Target, a CooT family nickel-binding protein from Thermoplasmata (possibly one domain of it): MCEFTVYVDGHEDSDIVATSVIKTVVKPDCIVLMNTAGKVVKVPNARITKVDTIMTELILETCEA

Starting antibody Fv: VH: QVQLVQSGAEVKKPGSSVKVSCKASGGSLDEFIISWVRQAPGQGLEWMGWINPGGWFKNYAQKFQGRVIITADESSNTAYMELNSLKSEDTAVYYCAKNATEYNPNVVIIPTDLLSIWGQGTMVTVSS VL: DIVLTQTPLSLPVSLGDQASISCRSSQSISESNGFSYVHWYLQKPGQSPKLLIYKTSDRFSGVPDRFSGSGSGTDFTLKISRVEAEDLGVYFCSQDSYTAPSTFGAGTKLELK

Structure prediction before any mutation:
């Protein structure tokens, strides 16, 4: 199972907003993430800037960044 | 204010299926998570699964995987829970409930089992 | 899975008493953001459960301030400072941890002596 680590506005450990992410949905005003336990994280006003399937990382950037 | 109104009580035979409806009013089903929880007579609460009715996410408790189907119909603002291969142990009150949304300006954690609004419950009795 | 053990299972009280209900988890419930997502519900006879306390100590809208929640790690407590007749029923704790599926405690019945 591909489980992603999701970062917002950076790539440091302190920029991690969600781990073990298995589903991602892009909505007009946010990005919604679901982990292996069925827990949901919503990141307002963000877009995906990088998907790395080898490192299993997803990089988001907020509009304010 | 959001309200959840469930379909009426049902009596079922073992081996059959039941489909319980949960109609939302006062808000669009697309904007929140609906969870399903059951309670056998005289017993505690048991989480079954949830759906984000935008059609994007759903999750089932491991105990019910393969027997439960949770769906939503946005045009009727109604969520559904179908439980197949019914057994006498499935006799319970089945509740739908809406999550409470918690907001953080940078990240919003949506607690899928923080259940702020509950339907009235639907008694399903499984007997021969 | 995280098991929540509630004690006592039955708590007989007189009106006006202080009541204390324990919820203990089989493993620590603490998120990286510093919160513990432990919630409390009250189910009055013949009714659906209603949310009382979320995130360990936050009162849901309309919940009287005689209800308070506290705890950390594996030990969580719901207290009622002065029990009223409308507080009678079964209290359930739940946990909503990021790393594990959510679970409910078995309930504590608050009833008159």

Antibody residues are labelled HC (heavy chain) or LC (light chain), unlabelled residues are the target's, and numbering is sequential along each chain. The site consists mostly of strands. CDR-H2 lies against Lys23, Val25, Lys27, Val32 and Met34, CDR-H3 pairs with the backbone of Val40, and CDR-L3 reaches Thr19 and Asn35. HC Asp113 and LC Asp96 form salt bridges with Lys39. All structures and binding outcomes here come from computation, not experiment.

The first mutant combines HC F57Y and LC S102I. HC Phe57 rests on Lys23, Val25, Val32, Leu33 and Met34, while LC Ser102 hydrogen-bonds to Lys39. The pair is predicted to be damaging. No reliable binding mode emerges, so the cause is unclear and the starting design remains the baseline.

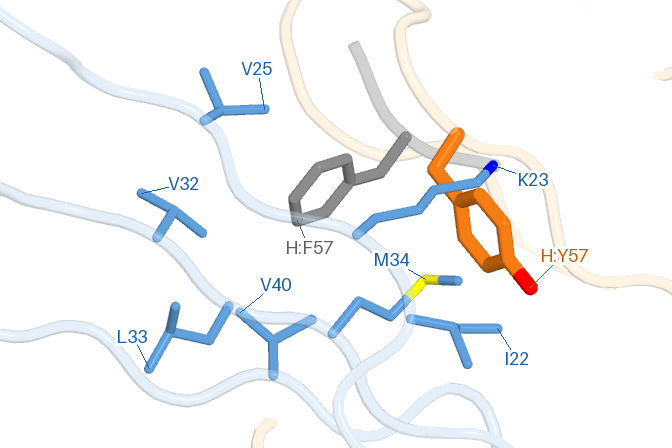
HC F57Y overlaid on the earlier pose near Lys23, Val25 and Val32, with the old side chain gray, the new one orange and target residues blue. The close-ups each come from a single predicted structure, whose polar contacts are dashed; the text counts only contacts that most of the models share.

HC F57L changes the same phenylalanine, alongside LC G34F at a CDR-L1 glycine with no stable contact. This mutant is predicted to bind far more tightly and becomes the baseline. HC Leu57 keeps Lys23, Val25 and Val32, and LC Phe34 covers Val17, Ala18 and Thr19. Burying this additional nonpolar surface plausibly helps, although the leucine may also contribute.

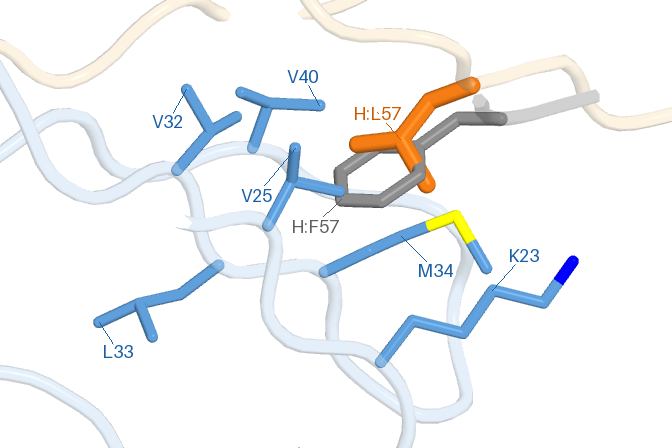
HC F57L beside Lys23, Val25 and Val32.

Next come HC I110L and LC F34V. HC Ile110 pairs with the Val40 backbone and lies against Val40 and Lys42; LC Phe34 covers the Val17–Thr19 loop. The swaps are expected to reduce affinity and are dropped. The leucine preserves the isoleucine's contacts, but the valine only grazes Val17 and Ala18, making lost loop packing the likelier cause.

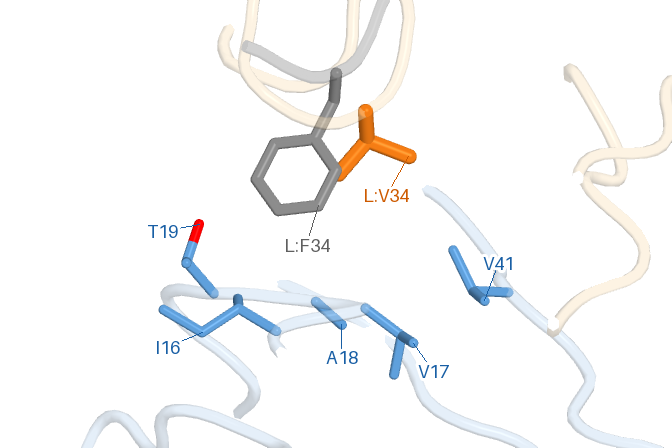
LC F34V with Val17, Ala18 and Thr19.

HC G55Y replaces a glycine that brushes Val25 and Lys27, and LC A100M an alanine whose backbone bonds to Lys39. Predicted affinity is essentially unchanged, and the baseline stands. HC Tyr55 meets Lys27 and Val32 and hydrogen-bonds to Lys42, while the methionine keeps the backbone bond. Why the added contacts bring no gain is unclear.

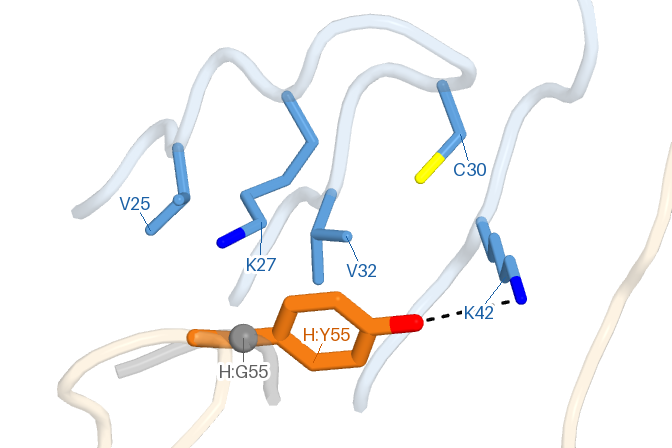
HC G55Y among Lys27, Val32 and Lys42.

HC V108M is paired with LC Y98T. HC Val108 shares a backbone hydrogen bond with Lys42. LC Tyr98 lies on Thr19 and Asn35, bonding to the former's backbone and, through its own backbone, to the latter. The mutant is predicted to destabilize the complex severely and is discarded. It has no dependable pose. Threonine is probably too short to replace the tyrosine, though the methionine could share the blame.

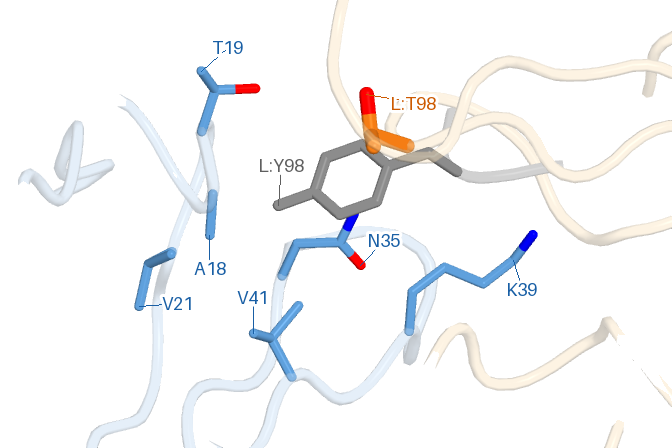
LC Y98T near Thr19, Asn35 and Lys39.

LC Y98H alters that tyrosine again, with LC T99H at a neighbor that skims Ala37. This mutant is predicted to bind more weakly and is not kept. LC His98 retains the hydrogen bonds and adds another to Asn35, but packs against Ala18 in place of Thr19; LC His99 makes only glancing contact. Hydrogen bonds alone may not substitute for the larger, less polar ring.

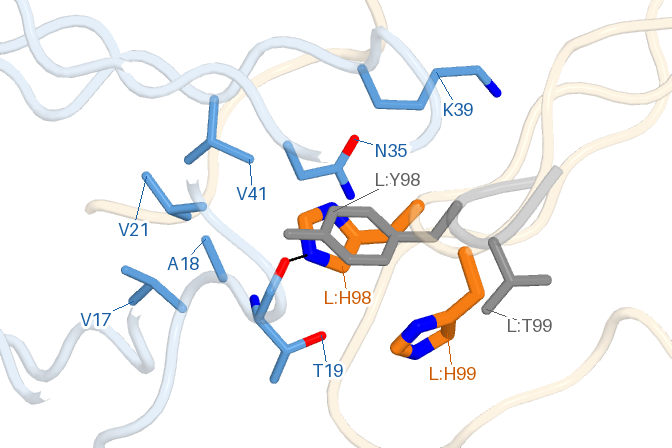
LC Y98H and T99H near Ala18, Thr19 and Asn35.

HC K58M removes a charge that only lightly touches Lys23 and Met34. The swap is predicted to be tolerated, without benefit, and the baseline is unchanged. Methionine stays equally distant, suggesting a peripheral position.

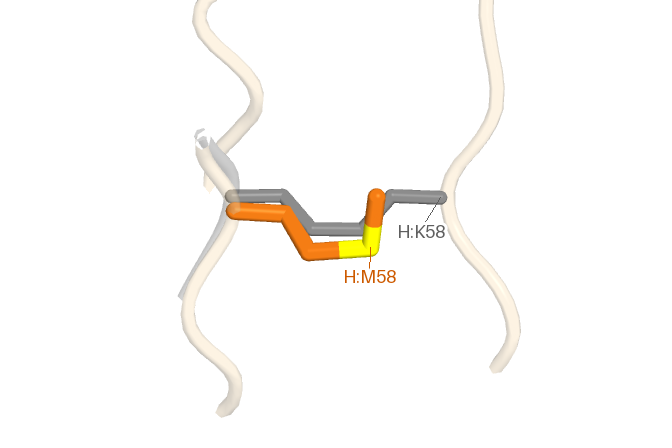
HC K58M, with no target residue near enough to draw.

HC I110Y changes the isoleucine paired with Val40, and LC F35V a phenylalanine at the edge of Lys39. Together they are expected to reduce affinity, so neither is retained. HC Tyr110 now bonds to the Val17 backbone and lies on Val41, HC Ile109 pairs with Lys42, and LC Val35 has no lasting contact. The CDR-H3 contacts shift, and losing the pairing of HC position 110 with Val40 may be the cost.

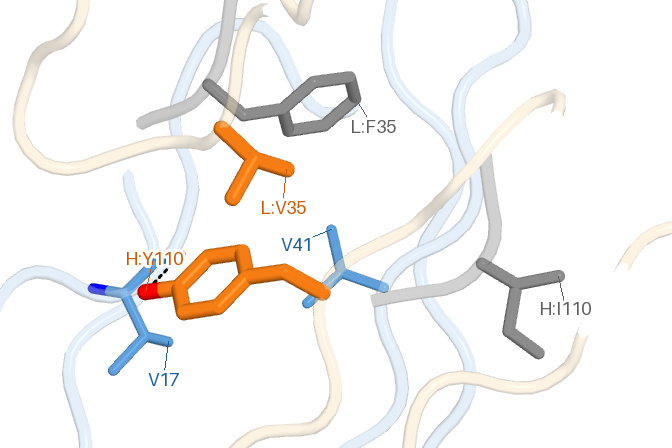
HC I110Y and LC F35V with Val17 and Val41, the old binder overlaid on the new pose.

LC F34V alone shrinks the side chain covering Val17, Ala18 and Thr19. Binding is predicted to be weaker, and the phenylalanine stays. Valine makes no persistent contact, and extra packing by LC Tyr98 on Ala18 and Lys39 does not compensate. This isolates a contribution from the ring, which could also explain the earlier result with HC I110L.

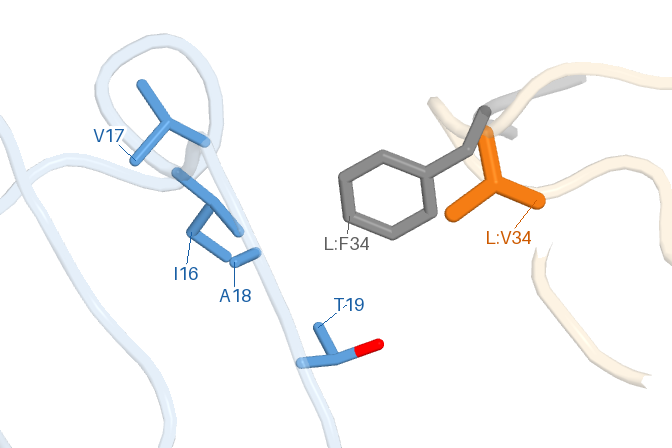
LC F34V opposite Ile16, Val17, Ala18 and Thr19.

LC F34Y and LC Y98M change both aromatic residues that lie on Thr19. The combination is predicted to be highly damaging and is set aside. LC Tyr34 disengages. LC Met98 keeps its backbone bond to Asn35 but leaves Thr19 for Lys39 and Val41, and HC Trp56 loses Val25. Uncovering the Val17–Thr19 loop probably matters, but the swaps cannot be separated.

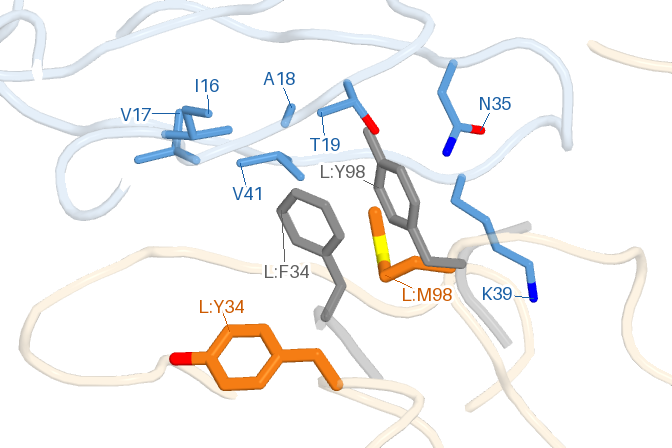
LC Y98M and F34Y near Val17, Thr19, Asn35 and Lys39.

LC T99I replaces the threonine skimming Ala37. It is predicted to be neutral and is not adopted. Isoleucine hardly reaches Ala37 either, so its hydrophobicity seems to go unused, and new packing of HC Asn59 on Met34 makes no evident difference.

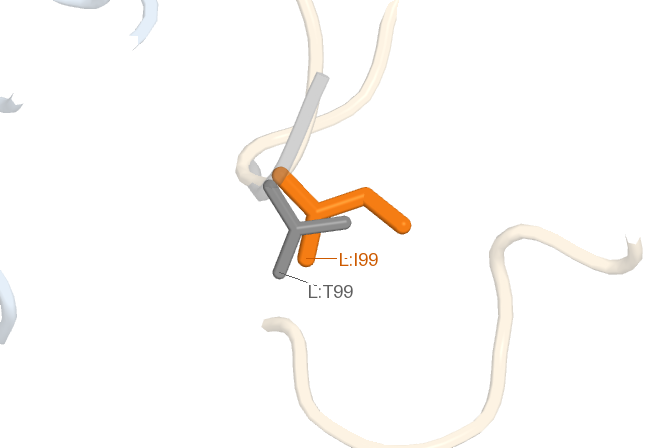
LC T99I, with no target residue within drawing range.

LC S102G removes the hydroxyl that bonds to Lys39. The swap is predicted to be tolerated, leaving the baseline as it is. The bond disappears, while LC Tyr98 settles against Lys39. The lysine's other polar partners probably make the serine dispensable.

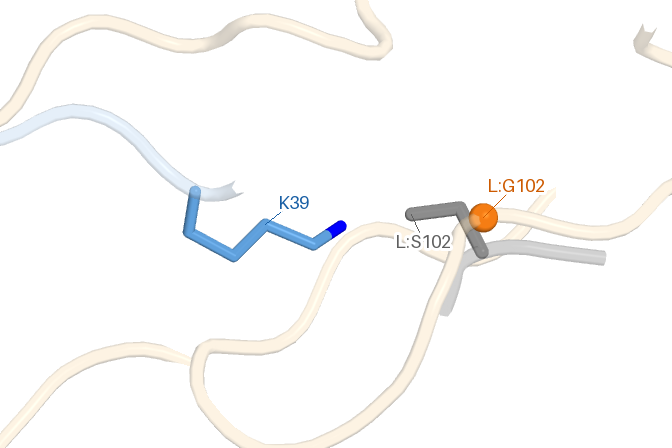
LC S102G beside Lys39.

HC L57Y enlarges the leucine on Lys23, Val25 and Val32, while HC I110V shortens the isoleucine on Val40 and Lys42. The pair is predicted to destabilize the complex and is dropped. The tyrosine contacts Val32 and Val40 but gives up Lys23 and Val25, and the valine loses the backbone pairing, barely reaching Val40. Either loss could be responsible.

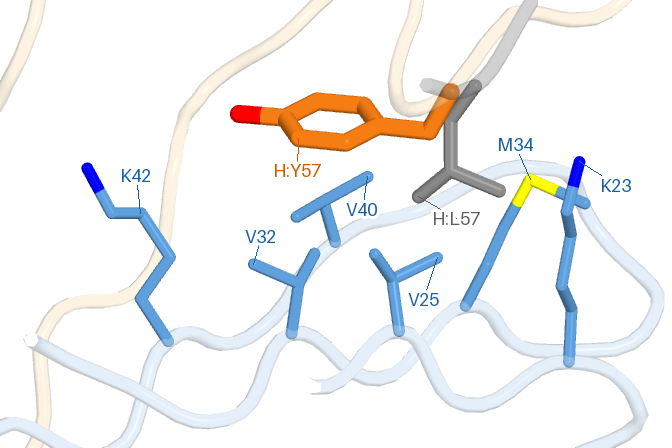
HC L57Y among Lys23, Val25, Val32 and Val40.

HC G55L revisits the glycine near Val25 and Lys27, together with HC P111Y at a proline lacking stable contact. This mutant is expected to enhance affinity and becomes the baseline. HC Leu55 packs against Val32. HC Tyr111 lies on Val40 and pairs with its backbone, HC Ile109 pairs with Lys42, and HC Val108 meets Val41. Replacing proline frees a backbone NH, which may improve strand pairing, although neither swap is tested alone.

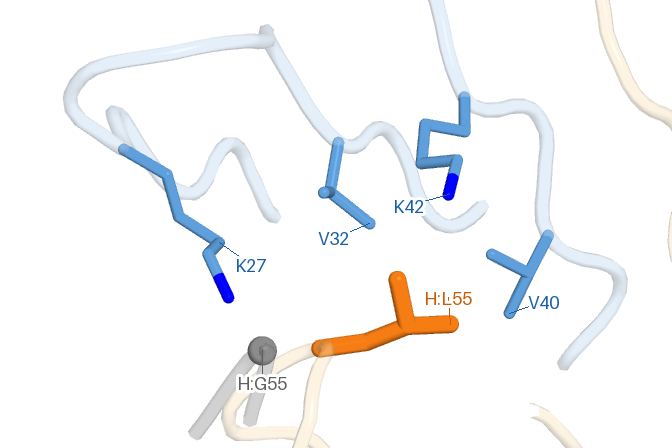
HC G55L near Lys27, Val32 and Val40.

LC N33R changes a CDR-L1 asparagine with no regular target partner. The swap is predicted to be advantageous and is carried forward. Arginine forms a salt bridge with Asp13, hydrogen-bonds to its backbone and lies along Ile16. Its length and positive charge appear to suit this acidic edge of the site.

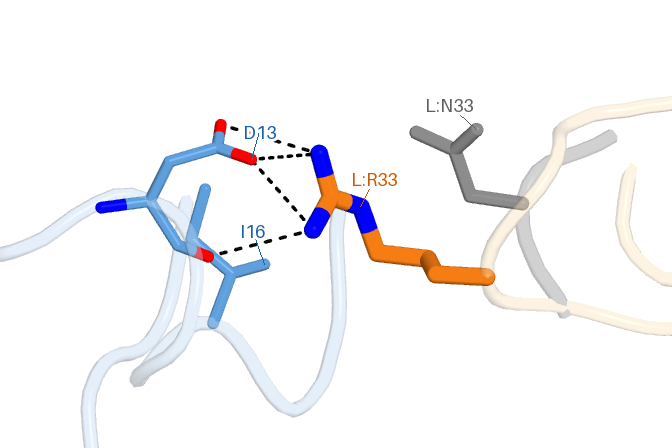
LC N33R with Asp13 and Ile16.

The best design overall carries HC G55L, F57L and P111Y with LC N33R and G34F, and is predicted to bind far more tightly than the start: VH: QVQLVQSGAEVKKPGSSVKVSCKASGGSLDEFIISWVRQAPGQGLEWMGWINPGLWLKNYAQKFQGRVIITADESSNTAYMELNSLKSEDTAVYYCAKNATEYNPNVVIIYTDLLSIWGQGTMVTVSS VL: DIVLTQTPLSLPVSLGDQASISCRSSQSISESRFFSYVHWYLQKPGQSPKLLIYKTSDRFSGVPDRFSGSGSGTDFTLKISRVEAEDLGVYFCSQDSYTAPSTFGAGTKLELK

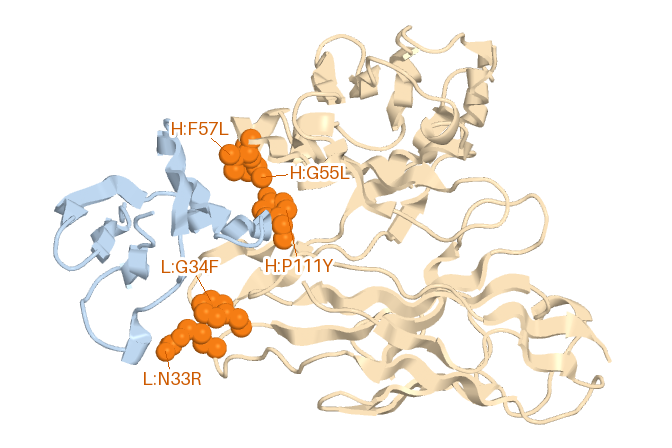
The final complex, with the target pale blue, the binder pale orange and the changed side chains as orange spheres.

The predictions favor a binder that covers the Val17–Thr19 loop with LC Phe34 and LC Tyr98 and reaches Asp13 with a long cation, LC Arg33. They favor nonpolar CDR-H2 side chains, HC Trp50, Leu55, Trp56 and Leu57, over Val25, Val32, Met34 and Val40, and backbone pairing of HC Ile109 and Tyr111 with Lys42 and Val40. Lys39 remains held by HC Asp113, LC Asp96 and the CDR-L3 backbone, although the aspartates are never varied. The swaps tried singly at HC position 58 and LC positions 99 and 102 have little predicted effect. The predictions disfavor valine at LC position 34 and, on the less direct evidence of paired swaps, replacing LC Tyr98, changing HC Ile110 or placing tyrosine at HC position 57.